# Tuning a nanobody against a Bacteroidales head-tail adaptor protein

The target is a head-tail adaptor protein from Bacteroidales, or possibly one domain of it: MRAGLLREILVFEELQSVTSPSGAVKKEYAKVYTCKGYKKKLSPIRDANGINAMEEFTGNTLVFQMRYHPVINEKQRVLYQGYYYSISLLDRQISDNTYLVTLLKINT

The starting nanobody: EVQLVESGGGLVQPGGSLTLSCAASGSISNILRLAWYRQAPGKKRELVAGILKLGRTNYMDSVKGRFTISRDNAKNSVYLQMNSLRAEDTAVYYCTALIDYGDDDTSVEYWGQGTLVTVSS

Backbone model:
Amino acid sequence: MRAGLLREILVFEELQSVTSPSGAVKKEYAKVYTCKGYKKKLSPIRDANGINAMEEFTGNTLVFQMRYHPVINEKQRVLYQGYYYSISLLDRQISDNTYLVTLLKINT
Amino acid sequence: EVQLVESGGGLVQPGGSLTLSCAASGSISNILRLAWYRQAPGKKRELVAGILKLGRTNYMDSVKGRFTISRDNAKNSVYLQMNSLRAEDTAVYYCTALIDYGDDDTSVEYWGQGTLVTVSS
Repeated sequence: MRAGLLREILVFEELQSVTSPSGAVKKEYAKVYTCKGYKKKLSPIRDANGINAMEEFTGNTLVFQMRYHPVINEKQRVLYQGYYYSISLLDRQISDNTYLVTLLKINT
Repeated sequence: EVQLVESGGGLVQPGGSLTLSCAASGSISNILRLAWYRQAPGKKRELVAGILKLGRTNYMDSVKGRFTISRDNAKNSVYLQMNSLRAEDTAVYYCTALIDYGDDDTSVEYWGQGTLVTVSS
């Protein structure tokens, strides 16, 4: 993986329990890591109905390659270009110490 | 720039206790995570414990129940309380801080120089 390809900004957030001064506990996302990643091209997929899934796939699913860091885990969400994504697959590539990360857009 | 200074290392008998301290100074921004790593001679560096910005902690399995990480945000400090120490805990312990510099949207990890903990009878 060439470092010059790492252009996309990914912000990793993790849900954490926070206790207020009054003692109340709530869940809150907080930034835990920010890195640059390489956005991978995706191959077209045809489903059983013959519908071209390329438009849905490119709108809902993203794949990035980035450097490994131990703070990153699959329970986190990712902010990318104003949208939030869940981590569908977090695949460690031992040979070059990278992650290949599959993101699925979170629809609110 | 950020400097991390560890203290509290030393020689201790098996079953004993130590408290490691780490103070961060310099251009302190948004600290996302404070952590302790250790490296024993001839071994790879390993994560011992971490504490995230909002207080969530994690520990390596071999230290759970014996070690406690905590932070003092007012002093920009992190502590590692080490109880029931064993010979295998002998290592140089490093403090780290993962800091967010919002303008460049990347996180930078700073490392201290380390403090030696020796557990021997």

The site spans target strands carrying Ile9, Glu14 to Gln16 and Ala30 to Lys36, plus a loop around His69 and Val71. The nanobody meets it with three loops, CDR1, CDR2 and CDR3. Residues belong to the nanobody unless marked as the target's, and numbering is sequential rather than by an antibody scheme.

All structures and binding changes are computed, not measured, and reflect how a structure prediction model rates each interface. Each mutant is built from, and compared with, the best design so far: the incumbent.

## Serine 107 to isoleucine, glutamate 109 to leucine

What do two hydrophobic replacements do in CDR3?

Prediction: Predicted binding is weaker. Ser107 originally rests against target Tyr33 and hydrogen-bonds to the backbone of target Thr34, while Glu109 grazes target His69. The mutant cannot be placed reliably, so its contacts are unknown.

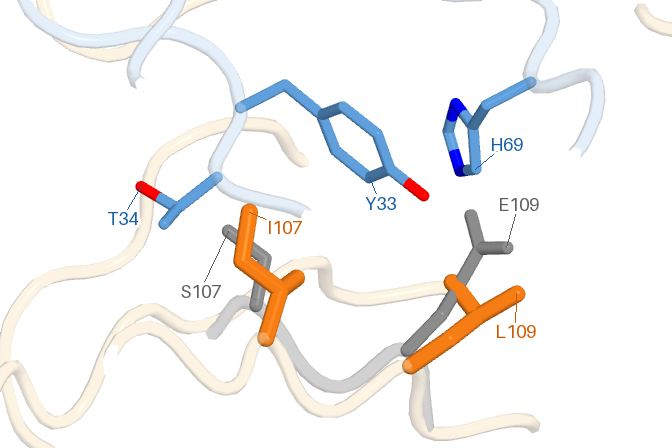
Serine 107 to isoleucine and glutamate 109 to leucine on the incumbent's pose, with old side chains gray, new ones orange, and target Tyr33, Thr34 and His69 blue. These views use one predicted model apiece and draw its polar contacts as dashes; the text counts only contacts that most of the models share.

## Glutamate 109 to asparagine

How does a shorter, neutral side chain fare here?

Prediction: It scores below the incumbent. No dependable pose emerges, and glutamate's faint contact with target His69 hardly explains the loss.

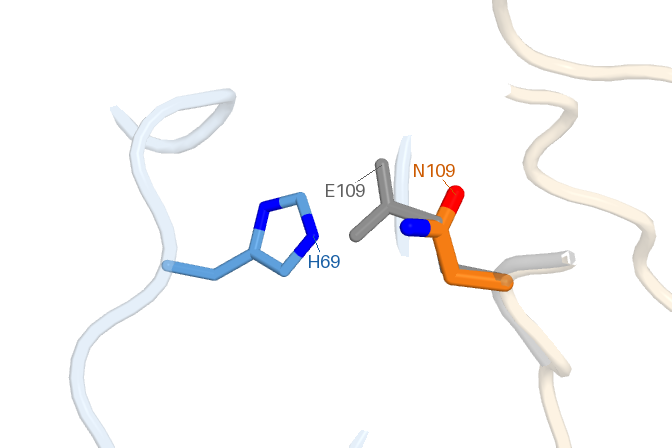
Glutamate 109 to asparagine on the incumbent's pose, beside target His69.

## Serine 107 to isoleucine

What does this replacement do alone?

Prediction: It is predicted to be damaging. The pose is uncertain, but a bulky, branched side chain may disrupt serine's close backbone pairing with target Thr34.

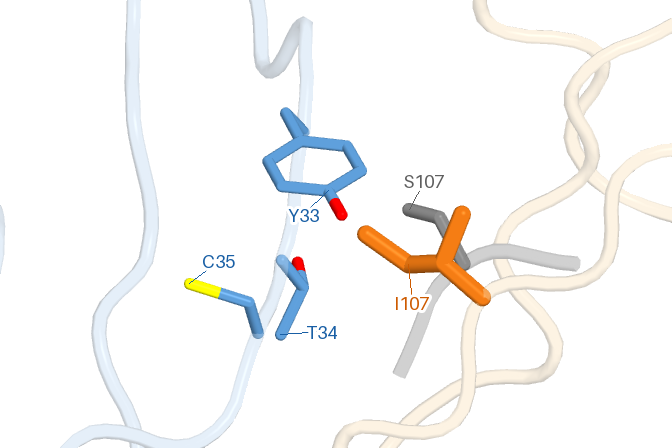
Serine 107 to isoleucine on the incumbent's pose, beside target Tyr33, Thr34 and Cys35.

## Leucine 52 to valine

Does a smaller hydrophobic residue suit CDR2?

Prediction: The mutant is predicted to bind worse. Leucine lies against target Gln16 and Val32. Valine may fall short of them, though there is no reliable pose to check.

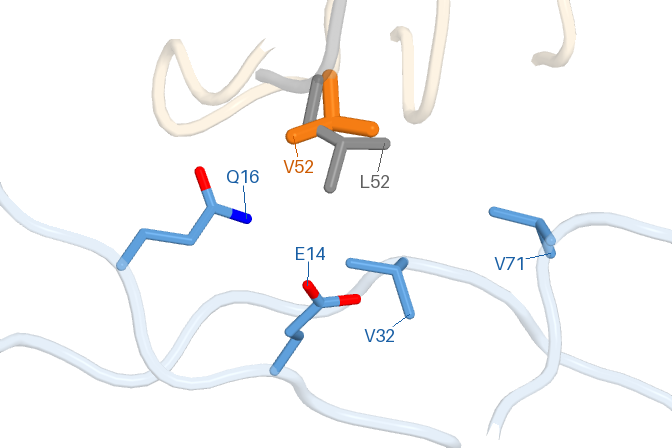
Leucine 52 to valine on the incumbent's pose, near target Gln16 and Val32.

## Arginine 56 to leucine, leucine 98 to valine

What if CDR2 loses a charge and CDR3 some bulk?

Prediction: Predicted binding is reduced. Leucine cannot reproduce Arg56's salt bridge to target Glu14, and valine may miss Leu98's partners, target Tyr33 and His69. The pose is unresolved, and either replacement could be responsible.

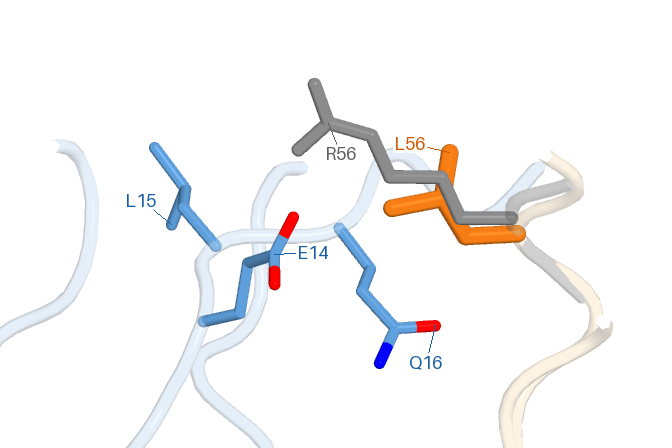
Arginine 56 to leucine, with target Glu14, Leu15 and Gln16.

## Aspartate 100 to threonine

Can a hydroxyl stand in for this CDR3 acid?

Prediction: Modelled binding weakens. Aspartate forms a salt bridge with target Lys31, which neutral threonine cannot. That is a plausible cause, although the mutant's placement is uncertain.

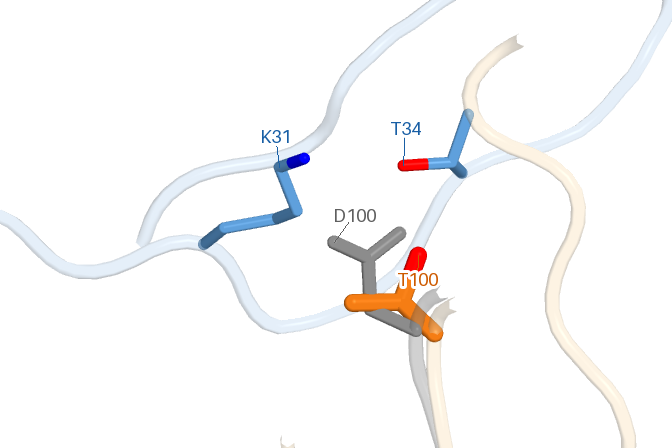
Aspartate 100 to threonine on the incumbent's pose, near target Lys31 and Thr34.

## Threonine 106 to alanine, serine 107 to histidine

What happens when one CDR3 residue shrinks and its neighbor grows?

Prediction: The pair scores below the incumbent. Alanine may give up threonine's contact with target Lys36, or histidine may crowd target Tyr33. No trustworthy pose settles the matter.

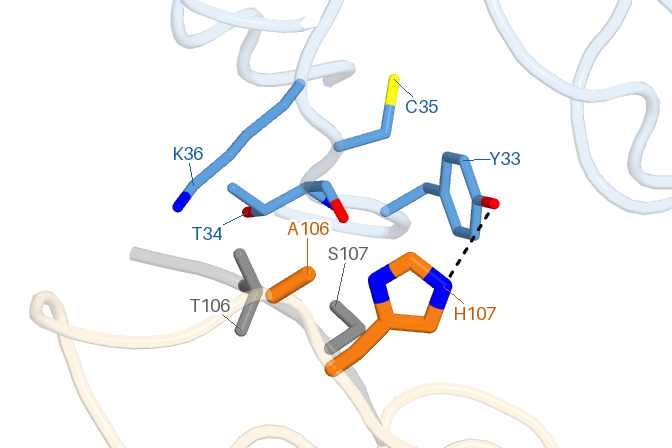
Threonine 106 to alanine and serine 107 to histidine, along target Tyr33 to Lys36.

## Threonine 106 to leucine, serine 107 to leucine

How do leucines fare at the same positions?

Prediction: Predicted binding is weaker. Two small hydroxyl-bearing residues beside the target strand become larger and greasier. They may fit poorly, but their contacts cannot be assigned.

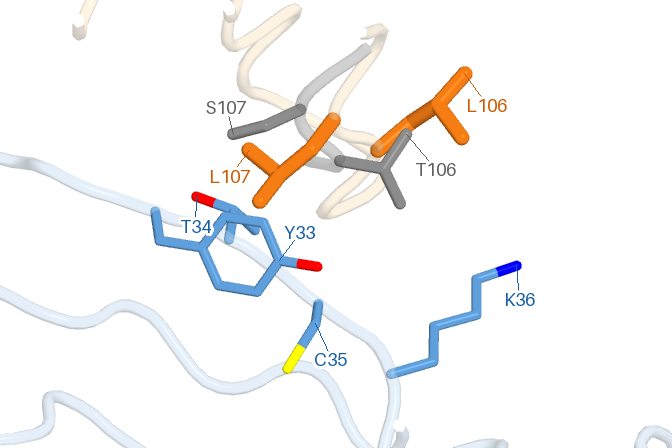
Threonine 106 and serine 107 to leucine on the incumbent's pose, along target Tyr33 to Lys36.

## Aspartate 105 to asparagine, serine 107 to tyrosine

Do an amide and an aromatic ring suit this stretch?

Prediction: Together they are predicted to be damaging. Asp105, which touches target Ile9, loses its charge, and tyrosine may obstruct pairing with target Thr34. The model finds no convincing arrangement.

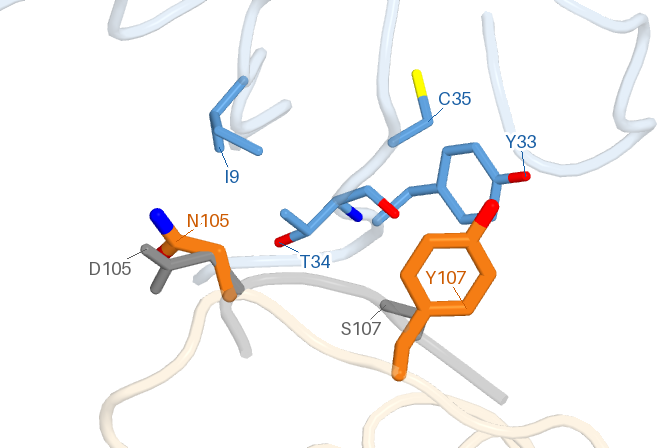
Aspartate 105 to asparagine and serine 107 to tyrosine on the incumbent's pose, near target Ile9, Tyr33 and Thr34.

## Aspartate 105 to glutamate

What does lengthening this CDR3 acid do?

Prediction: Predicted binding is much stronger, and this mutant becomes the incumbent. Aspartate leans on target Ile9, whereas glutamate only brushes target Thr34, and Arg56 loses contact with target Gln16. The extra carbon may position the charge better, but these contacts do not explain so large a gain.

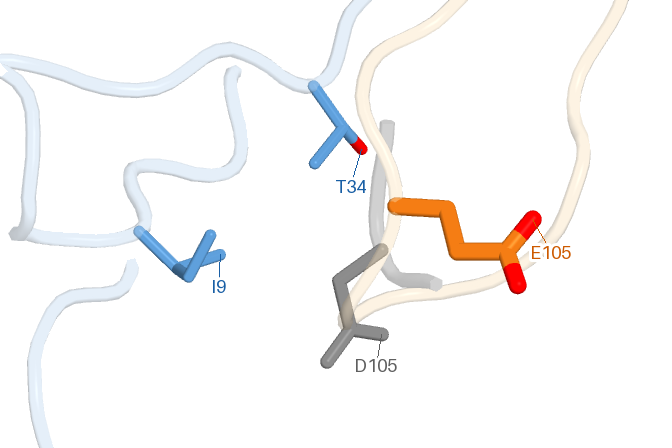
Aspartate 105 to glutamate, with target Ile9 and Thr34.

## Aspartate 104 to arginine

With Glu105 in place, what does reversing the neighboring charge do?

Prediction: The mutant scores far below the incumbent. A glancing contact with target Ile9 gives way to one with target Lys36, while Arg56 shifts its packing from target Glu14 to target Gln16. Repulsion between the new arginine and the lysine may contribute.

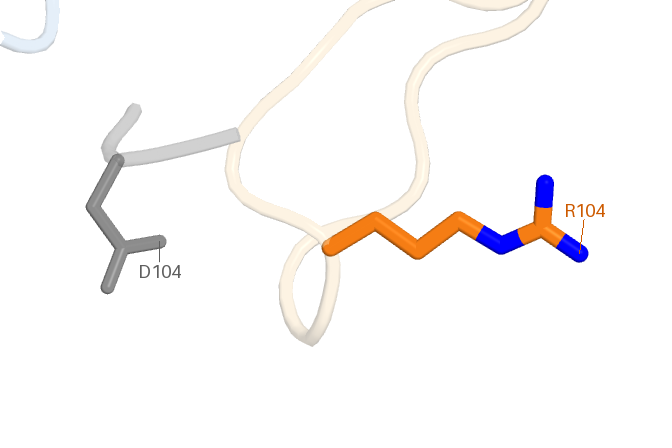
Aspartate 104 to arginine, with the incumbent laid onto the mutant's pose and no target residue close enough to draw.

## Leucine 32 to glutamine

How does CDR1 respond to a polar replacement?

Prediction: Predicted binding falls sharply. Leucine nestles against target Lys31 and Val32, whose hydrocarbon surfaces probably suit it better than an amide. The mutant has no reliable pose.

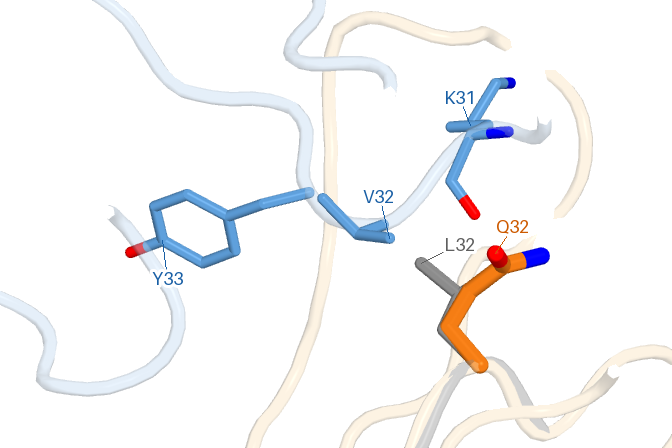
Leucine 32 to glutamine on the incumbent's pose, beside target Lys31, Val32 and Tyr33.

## Threonine 106 to asparagine, serine 107 to glutamine

What if both CDR3 hydroxyls become amides?

Prediction: The mutant is predicted to bind far worse. The incumbent's Thr106 touches target Cys35, but asparagine finds no lasting partner. Gln107 still meets target Tyr33 and hydrogen-bonds to target Thr34, yet loses the backbone-to-backbone bond. Leu32 also loses its packing with target Val32, and Asp100 with target Lys31, suggesting that the disturbance spreads.

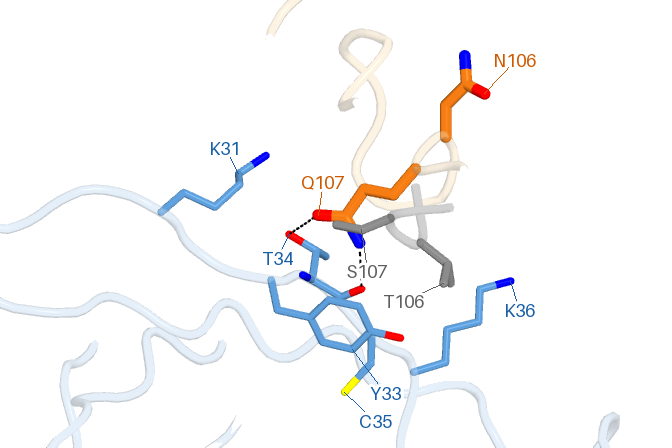
Threonine 106 to asparagine and serine 107 to glutamine, with target Lys31 and Tyr33 to Lys36.

## Leucine 54 to tyrosine, serine 107 to leucine

What does added bulk do in both CDR2 and CDR3?

Prediction: Modelled binding is greatly reduced. Leu54 sits against target Gln16, Val18 and Ala30, and Ser107 pairs with target Thr34. The mutant's contacts are unresolved, and tyrosine's effect cannot be separated from the loss of serine.

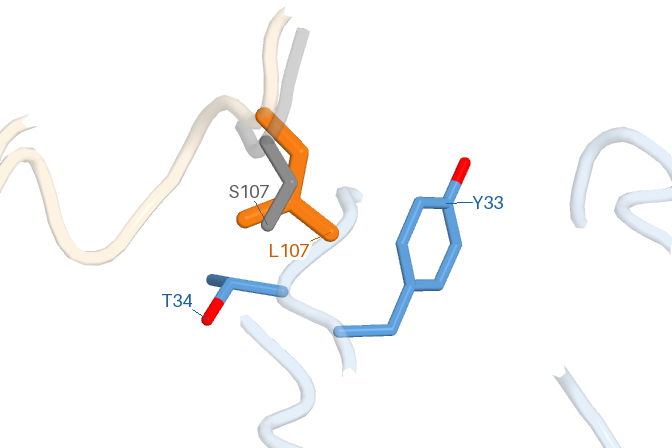
Serine 107 to leucine on the incumbent's pose, beside target Tyr33 and Thr34.

## Serine 107 to leucine, glutamate 109 to lysine

How does that leucine fare alongside a charge reversal?

Prediction: This pair scores far below the incumbent. There, Glu109 hydrogen-bonds to target His69, and lysine cannot accept such a bond. Both this link and serine's strand pairing may suffer, though no credible pose confirms it.

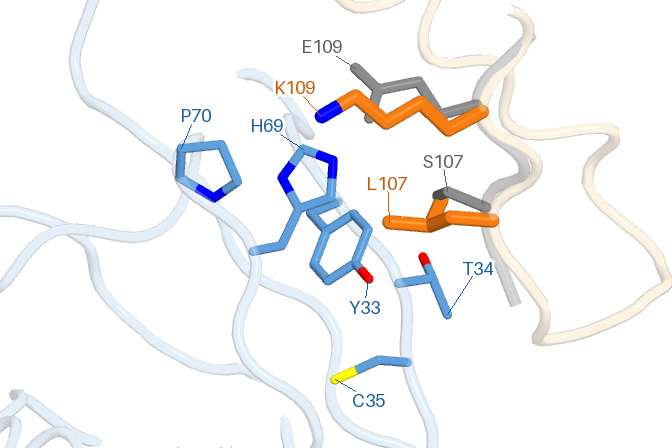
Serine 107 to leucine and glutamate 109 to lysine on the incumbent's pose, near target Tyr33, Thr34 and His69.

## Aspartate 104 to arginine, threonine 106 to glutamate

What happens when Arg104 arrives with a nearby acid?

Prediction: Predicted binding improves, making this the incumbent. Position 104 loses its light touch on target Ile9 and has no consistent partner. Position 106 trades target Cys35 for a brush with target Thr34, and Glu105 settles against target Ile9.

Since Arg104 alone is predicted to be very damaging, Glu106 makes the difference in this background, perhaps by offsetting positive charge near target Lys36.

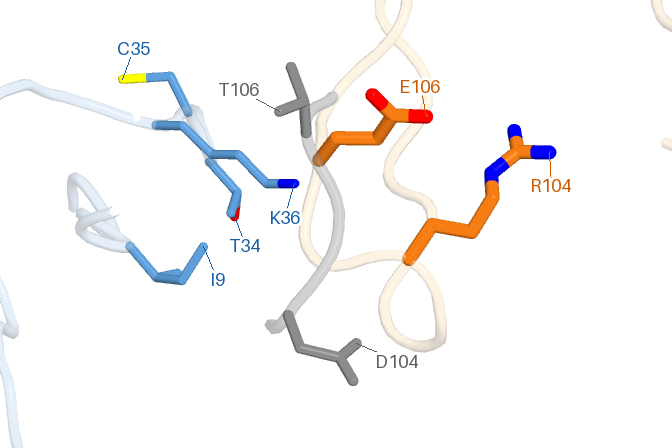
Aspartate 104 to arginine and threonine 106 to glutamate, with target Ile9, Thr34, Cys35 and Lys36.

## Arginine 33 to phenylalanine, leucine 54 to phenylalanine

Do aromatic rings suit CDR1 and CDR2?

Prediction: The pair is predicted to be advantageous, and both replacements are kept. Phe33 retains arginine's contact with target Val71 and adds target His69, while Phe54 retains leucine's with target Gln16 and adds target Glu14. The flat rings may cover these surfaces more fully, though neither can be credited alone.

Elsewhere, Glu105 and Glu106 reach target Lys36, the former through a salt bridge. Leu52 lets go of target Gln16, and Leu98 of target His69.

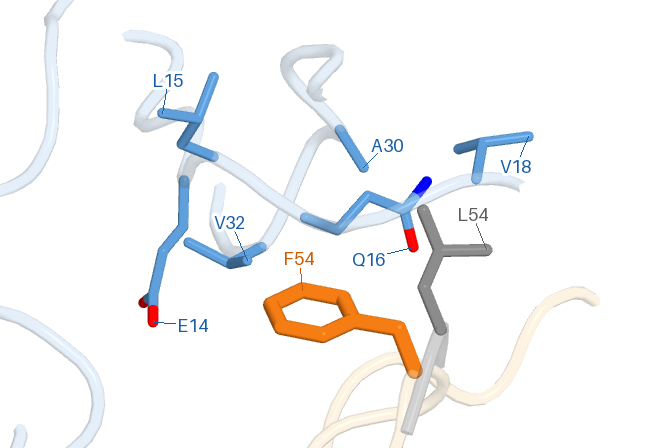
Leucine 54 to phenylalanine, with target Glu14, Gln16, Val18 and Ala30.

## The resulting design

The best design carries Phe33, Phe54, Arg104, Glu105 and Glu106. Its interface is modelled with confidence, and it is predicted to bind far better than the start.

Its sequence: EVQLVESGGGLVQPGGSLTLSCAASGSISNILFLAWYRQAPGKKRELVAGILKFGRTNYMDSVKGRFTISRDNAKNSVYLQMNSLRAEDTAVYYCTALIDYGDREESVEYWGQGTLVTVSS

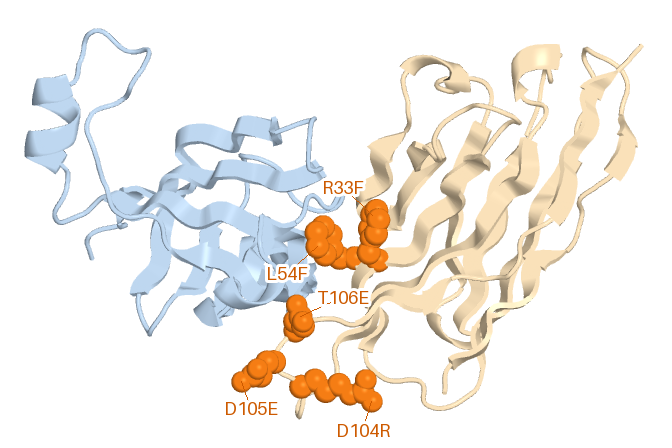
The whole complex, with the target pale blue, the nanobody pale orange and side chains that differ from the start as orange spheres.

## What this target wants

The predictions favor a CDR3 that pairs backbone to backbone with target Thr34, using a small serine at 107. Every mutant with a larger residue there scores lower, although only isoleucine is tested alone.

Around that anchor, they favor complementary polar partners: Asp100 for target Lys31, glutamates at 105 and 106 for target Lys36, Glu109 for target His69, and Arg56 for target Glu14. Hydrophobic residues complete the modelled interface. Leu32 and Leu52 meet target Val32, Leu98 meets target Tyr33, and framework Leu47 meets target Pro70. Phenylalanines at 33 and 54 are favored as a pair.

The predictions argue against enlarging residue 107, making 32 polar, shortening 52, removing the acids at 100 or 109, and placing arginine at 104 without glutamate at 106.